# Side-chain changes in a minibinder against a Eubacteriales HIT domain-containing protein

The starting design is a 64-residue minibinder with three helices, modeled mainly against a helix near the C-terminal end of its target, a HIT domain-containing protein from Eubacteriales.

Target sequence: MADPCKFCEDASLRPDMVEVGPVPGGVLYLHRDQTHSGRLLLASRRHVKKVTDLSFQEYRELMDSVYRAAQAVTDLLHPDKINYLIFGDTGAHLHIHIVPKYRDGKDWGKVFLTDEPTPVLLPDAEYLSLRAGLRRRLGLESNQEGFSWAIF

Starting binder sequence: SVELSKEDIERVDKAIAMAEEYKKGRLSGEEIKELQELIREMDENGILFDPEMHKDMMDIIAGK

Structure prediction before any mutation:
Amino acid sequence: MADPCKFCEDASLRPDMVEVGPVPGGVLYLHRDQTHSGRLLLASRRHVKKVTDLSFQEYRELMDSVYRAAQAVTDLLHPDKINYLIFGDTGAHLHIHIVPKYRDGKDWGKVFLTDEPTPVLLPDAEYLSLRAGLRRRLGLESNQEGFSWAIF
Amino acid sequence: SVELSKEDIERVDKAIAMAEEYKKGRLSGEEIKELQELIREMDENGILFDPEMHKDMMDIIAGK
Repeated sequence: MADPCKFCEDASLRPDMVEVGPVPGGVLYLHRDQTHSGRLLLASRRHVKKVTDLSFQEYRELMDSVYRAAQAVTDLLHPDKINYLIFGDTGAHLHIHIVPKYRDGKDWGKVFLTDEPTPVLLPDAEYLSLRAGLRRRLGLESNQEGFSWAIF
Repeated sequence: SVELSKEDIERVDKAIAMAEEYKKGRLSGEEIKELQELIREMDENGILFDPEMHKDMMDIIAGK
């Protein structure tokens, strides 16, 4: 049996990610390795292995969400560039790395390293703050919880 | 690895949702006091917001 898919599993089994929330075509996460501050993963909603397993409509929605995520992180953190990577030679679930980069930061002008041997981890409060800022900019703060004032 | 506390996530999400309703003038006086307390709790827990969100939170505390 193949290992359980971390994108399909319960949140308790995703130790390297913090869920930001659902978006058209997929689910957006903060990667816990913040060597490149604001690093995101956008996983396809369906468990598919490659881009061409998506219908064209699914593909368009996913790429629209890449654009919106990029806008959100740009507004929040003001990176100088964003790198976008789709790998998956050995991965079972399609996901896109969205990697903000800074002129004075690591890997400027070079290829981003996905398996950083010395990851930069943040305090929990900073992940909560980044998550909140992204959710607000993506319009996710309304209709997420069923409360008495959930007309948001 | 360690997951973020569900309780912290829920408090933050609730505060943000209520802050949006505050801006629309849709909160009762009691709900405003509840929101102000949530904001104070987040501050005490070291949750630092980006400058735009920070200003909105401080306006709520001040009753603006």

Binder loop residues L4, I47 and F49 cover a stretch of target from D124 to A132. Farther along are the target's arginines: R131 and R135 pair with binder D13, R136 with binder E20 and D56, and R137 with binder D50 and E52. Binder M53 rests against target A132 and R136.

All structures and effects on binding here are computed estimates, and none has been tested by experiment. Each candidate changes the binder and is compared with the template, the best design up to that point.

1. K24->E leaves predicted binding about the same, and the template stays. Neither side chain at this helix 1 position keeps in contact with the target, which probably explains why reversing the charge matters so little.

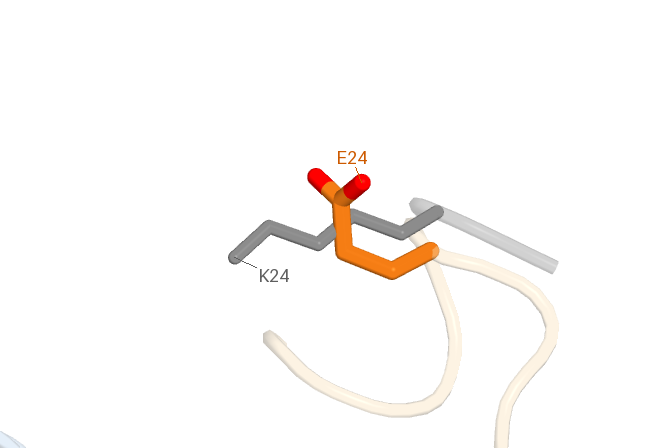
K24->E, with the old side chain in gray and the new in orange; target residues, blue in these close-ups, are too distant to appear here. Here and below, any dashes link polar atoms that lie close in one sampled model; some don't hold up in repeat predictions, and the text doesn't count them.

2. I9->V + M18->W performs on a par with the template in silico and is not kept. In helix 1, V9 grazes target L128 and R131 as isoleucine does, while W18 just reaches target Q144 from a position that had no steady partner. The pose shifts and binder F49 gains a backbone hydrogen bond to target S129, with no evident net benefit.

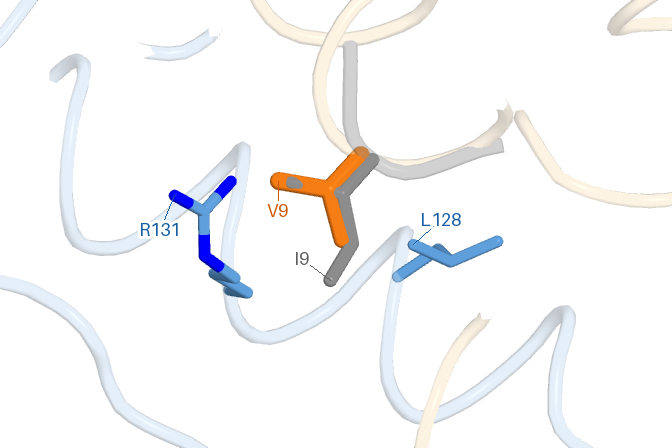
I9->V beside target L128 and R131.

3. L4->Q + K14->F + M53->S is predicted to destabilize the complex severely and is dropped. In the template, binder L4 sits against target V18, D124, Y127 and L128, binder M53 covers target A132 and R136, and binder K14 has no lasting contact. The candidate cannot be placed reliably. Making two nonpolar contact residues polar is a plausible cause, though the three effects cannot be separated.

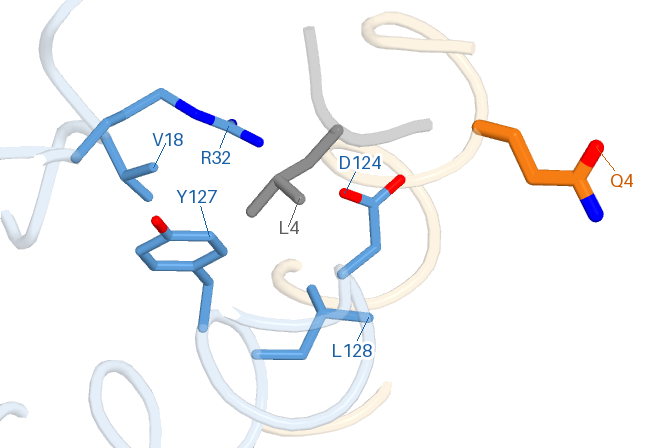
L4->Q laid onto the template's pose, among target V18, R32, D124, Y127 and L128.

4. With A17->H + K23->E + I47->L, predicted binding is weaker, so the template stands. Beforehand, binder A17 touches target W149, binder K23 lies near the like-charged target R136, and binder I47 rests on target A125, L128 and S129. Glutamate should ease that repulsion, so the larger histidine or reshaped loop side chain may be responsible, but there is no dependable pose to settle it.

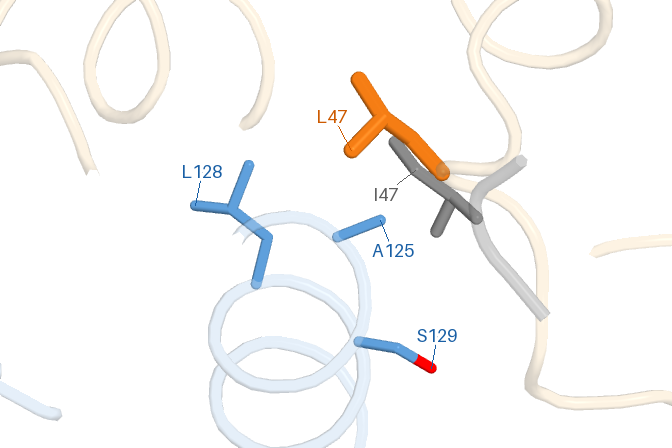
I47->L next to target A125, L128 and S129.

5. S5->T makes no appreciable difference in silico and is not adopted. Serine in this N-terminal loop has no steady partner, whereas threonine brushes target L13. Binder L4 and I9 also settle against that leucine, while binder E20 loses its packing against target E141. The gains and the loss may offset each other.

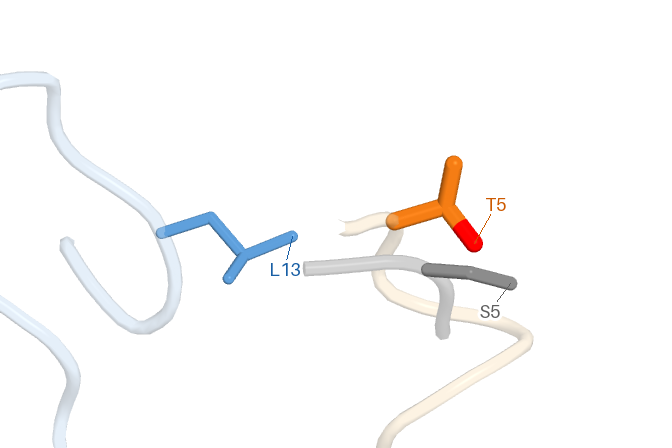
S5->T near target L13.

6. A17->S + E21->K + D50->T underperforms by a wide margin in silico and is discarded. In the template, binder A17 meets target W149, binder E21 has no steady contact, and binder D50, in the loop before helix 3, lies against target L76 and forms a salt bridge with target R137. Losing that bridge is a reasonable suspect, although the changes come together and yield no trustworthy pose.

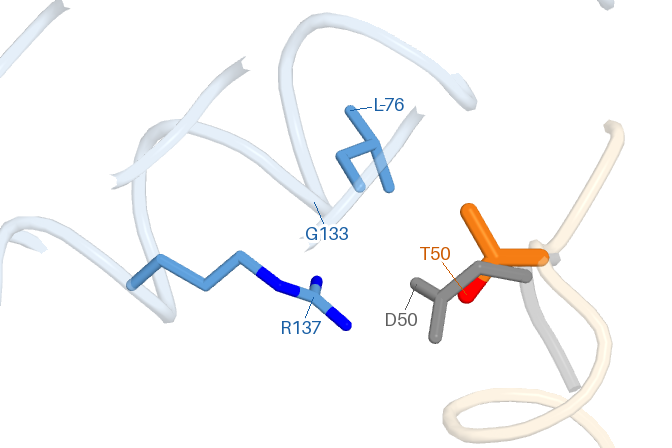
D50->T laid onto the template's pose, with target L76, G133 and R137.

7. I9->V + V12->M is predicted to destabilize the complex and is set aside. Both original helix 1 residues touch the target lightly, I9 at target L128 and R131, and V12 at target L128 and A132. The new contacts are uncertain. Since V9 is tolerated in candidate 2, suspicion falls on methionine, which may be too long for the space between the helices.

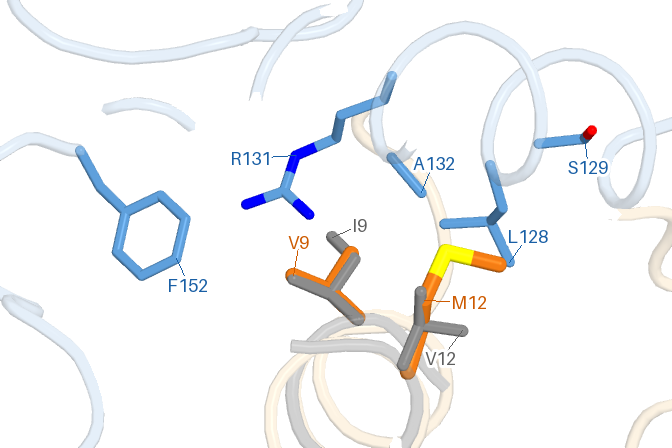
V12->M + I9->V, with target L128, S129, R131, A132 and F152.

8. E31->D + F49->L outperforms the template in silico, and both changes carry forward. Binder position 31, in helix 2, has no steady contact either way. Binder F49 leans on target A132, whereas L49 lies against target E126 and S129 and makes a backbone hydrogen bond to the latter. The smaller side chain may seat the loop better, even as binder E20 stops packing against target E141, but it is not tested alone.

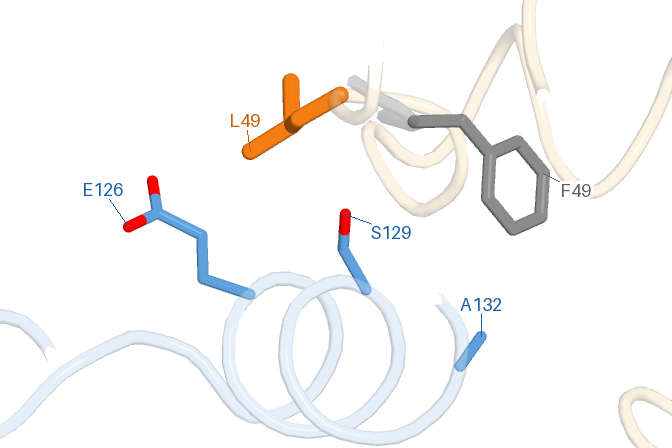
F49->L alongside target E126, S129 and A132.

9. D13->N makes predicted binding far weaker and is rejected. This helix 1 aspartate forms salt bridges with both target R131 and R135. Asparagine has nearly the same size but no charge, and with it the binder finds no well-defined position. The charge therefore appears to be what matters.

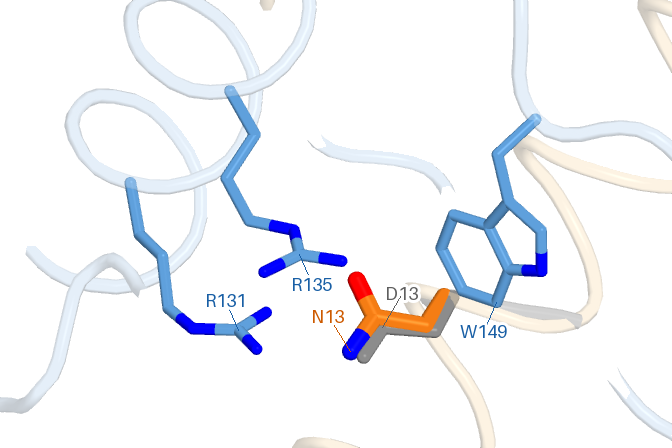
D13->N laid onto the template's pose, facing target R131, R135 and W149.

10. After E3->N, the modeled complex is about as stable as before, and the template is retained. Binder E3 skims target S12, L13, R32 and D124, and N3 skims target P15 and R32. Exchanging one set of faint contacts for another near the chain's end seems to cost little.

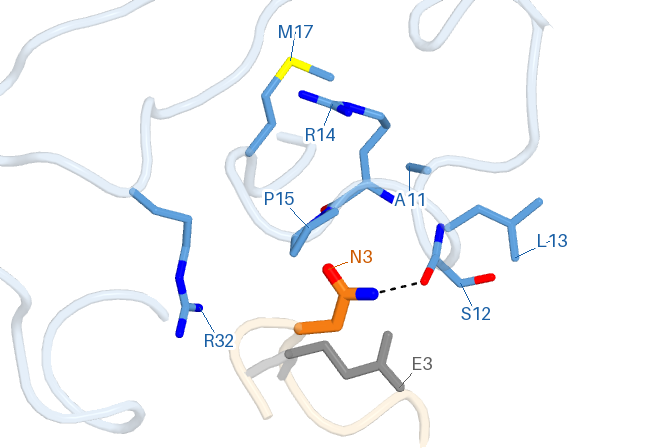
E3->N near target S12, L13, P15, R32 and their neighbors.

11. M53->Y underperforms in silico and is not kept. The helix 3 methionine fits against target A132 and R136, but the tyrosine candidate has no reliable pose. A rigid aromatic ring may be too bulky here, where the target's arginines also have to reach the binder's acids.

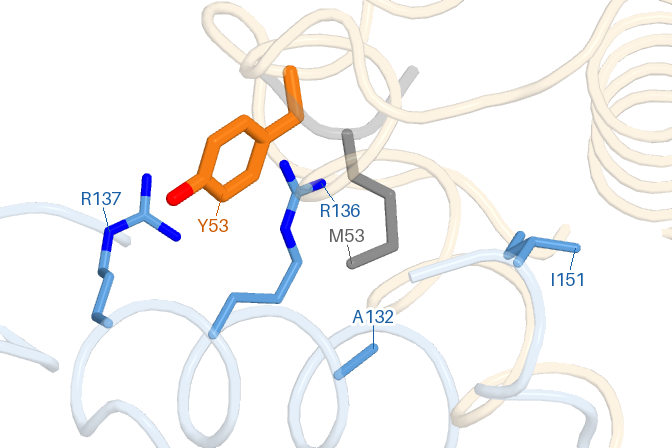
M53->Y with target A132, R136, R137 and I151.

12. I16->L is predicted to stabilize the complex and joins the template. Leucine keeps this helix 1 position's contact with target A132 and adds target E141. Binder E20 regains its packing against that glutamate, and binder D56 now lies against target R136. Moving the side-chain branch away from the backbone may let the surfaces fit more closely.

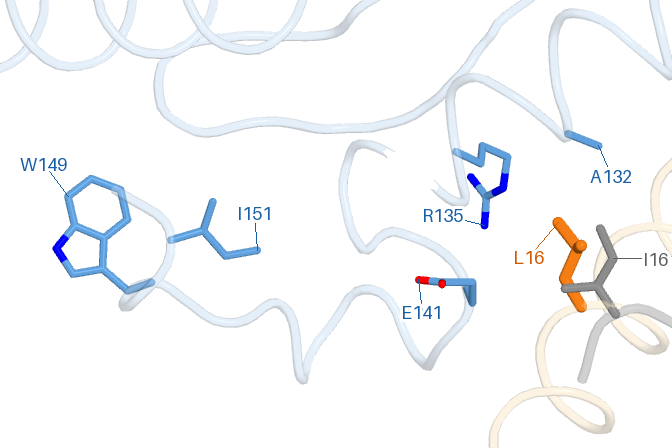
I16->L among target A132, R135, E141, W149 and I151.

13. With D8->S, predicted binding is stronger, and this candidate becomes the template. The helix 1 aspartate presses on target L128, which serine only grazes. The pose shifts: binder V2 trades its backbone hydrogen bond to target R32 for packing against target A125 and L128, and binder L4 gains a backbone hydrogen bond to target D124. Removing a charged group from beside a leucine plausibly helps the binder's N-terminus settle on the target helix.

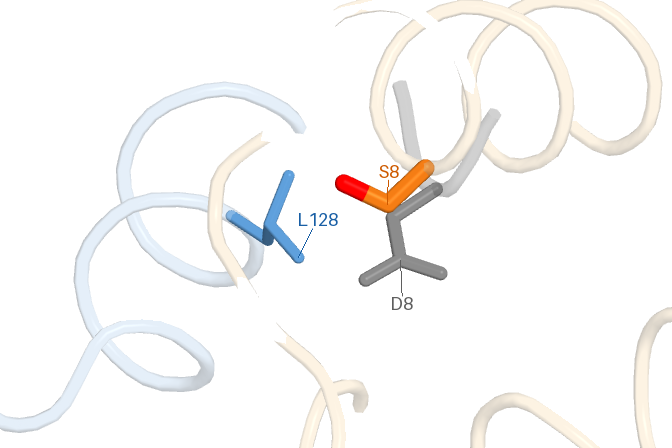
D8->S beside target L128.

14. D50->S is predicted to destabilize the complex greatly, so aspartate stays. Its packing against target L76 and salt bridge to target R137 give way to faint contacts with target L76, S129 and R137. Binder E20 also loses its packing against target E141. This single change points to a need for the carboxylate and supports the suspicion raised by candidate 6.

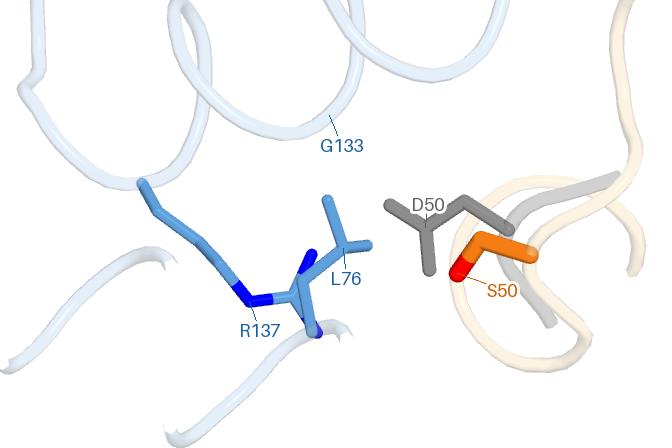
D50->S with target L76, G133 and R137.

15. L16->F roughly matches the template in silico, and leucine remains. In the current pose, binder L16 contacts target A132 and R136. Phenylalanine contacts target A132 and E141, while binder M53 loses its packing against target R136. There seems to be room for a ring, but no net reward for it.

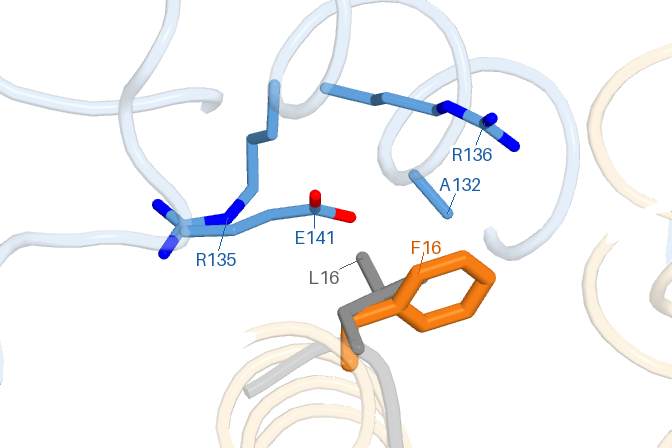
L16->F among target A132, R135, R136 and E141.

16. S5->T + D31->E + M53->T outperforms the template in silico, and all three changes are kept. Binder T5 again brushes target L13, which binder I9 now rests on, and position 31 returns to glutamate, still without a partner. Binder T53 gives up methionine's packing against target A132 but stays against target R136 and adds a hydrogen bond to it. That bond is a plausible source of the gain, given that S5->T alone is neutral in candidate 5, but no candidate isolates it.

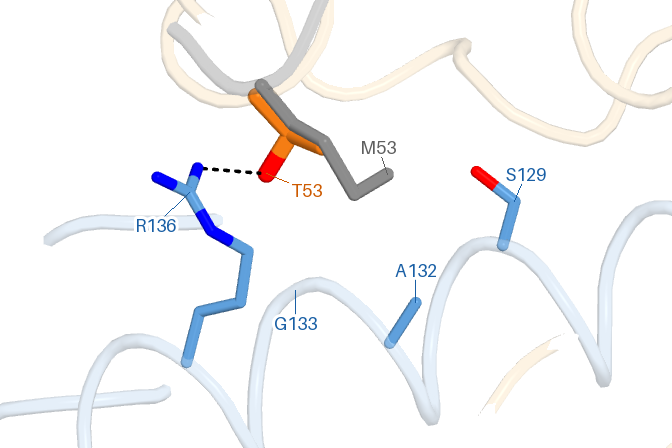
M53->T with target S129, A132, G133 and R136.

17. A17->L leaves predicted binding essentially unchanged and is not adopted. Alanine at this helix 1 position now only grazes target E141, while leucine reaches target S142. The added contact is with a polar loop residue, which may offer a nonpolar side chain little.

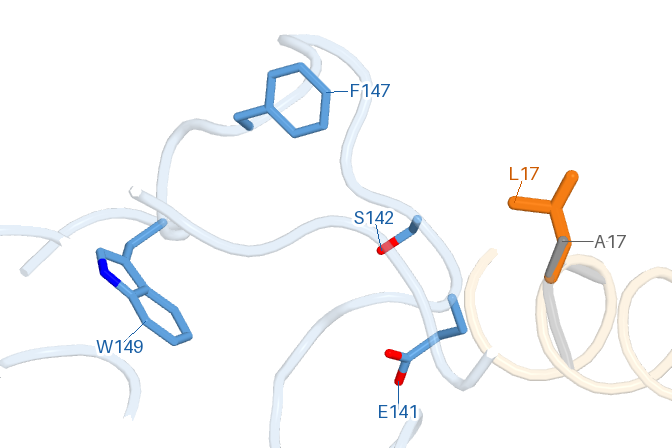
A17->L near target E141, S142, F147 and W149.

18. With D56->R, predicted binding is much weaker, and the template stands. Both side chains at this helix 3 position lie against target R136, but the change replaces a salt bridge with two positive charges side by side, the likely cause. Elsewhere, binder I9 loses its packing against target L13, and binder K23 is no longer close to target R136.

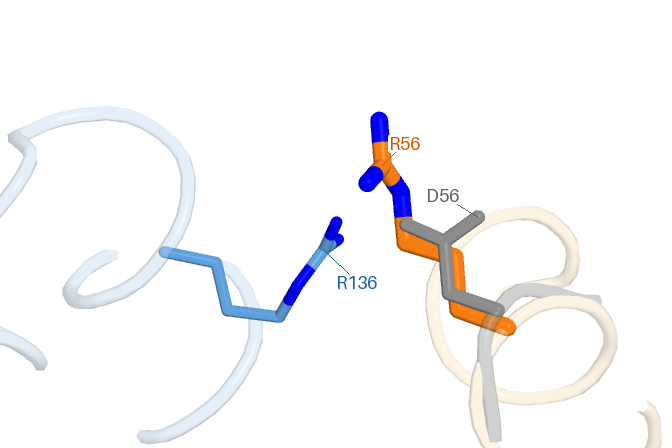
D56->R facing target R136.

The best design overall is candidate 16, which far outperforms the start in silico. It differs from the start by S5->T + D8->S + I16->L + F49->L + M53->T, and its interface is predicted with confidence.

Final binder sequence: SVELTKESIERVDKALAMAEEYKKGRLSGEEIKELQELIREMDENGILLDPETHKDMMDIIAGK

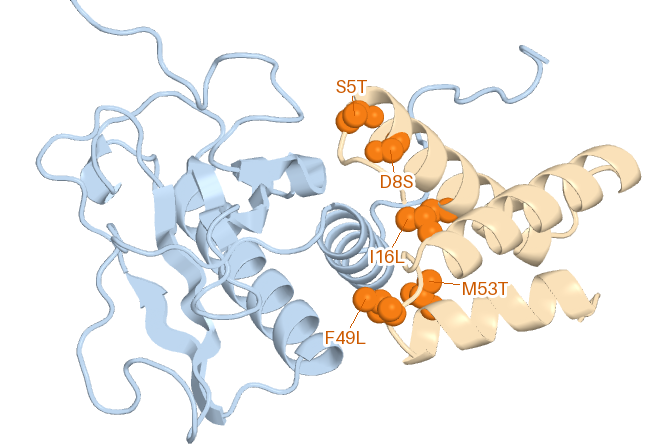
The whole final complex, with the target in pale blue, the binder in pale orange and the side chains that differ from the start as orange spheres.

Above all, the predictions favor a binder that meets the target's arginines with acids: binder D13 for target R131 and R135, binder D50 for target R137, and binder D56 for target R136. Each suffers a large predicted loss when changed alone. Binder E52 also pairs with target R137, though its contribution is untested.

The predictions also favor nonpolar side chains of moderate size along the target helix from D124 to A132, supplied by binder L4, L16, I47 and L49 and supported by backbone hydrogen bonds to target D124 and S129. At binder position 16, leucine does better than isoleucine, and phenylalanine does about as well as leucine. Small, neutral serine is preferred to aspartate at position 8. Threonine appears to suit position 53, where it can hydrogen-bond to target R136.

The changes to avoid are neutralizing or reversing the three key acids and placing tyrosine at binder position 53. Less certainly, the models also disfavor lengthening binder V12 or making binder L4 polar. The single changes tried at binder positions 3, 5, 17 and 24 make little predicted difference.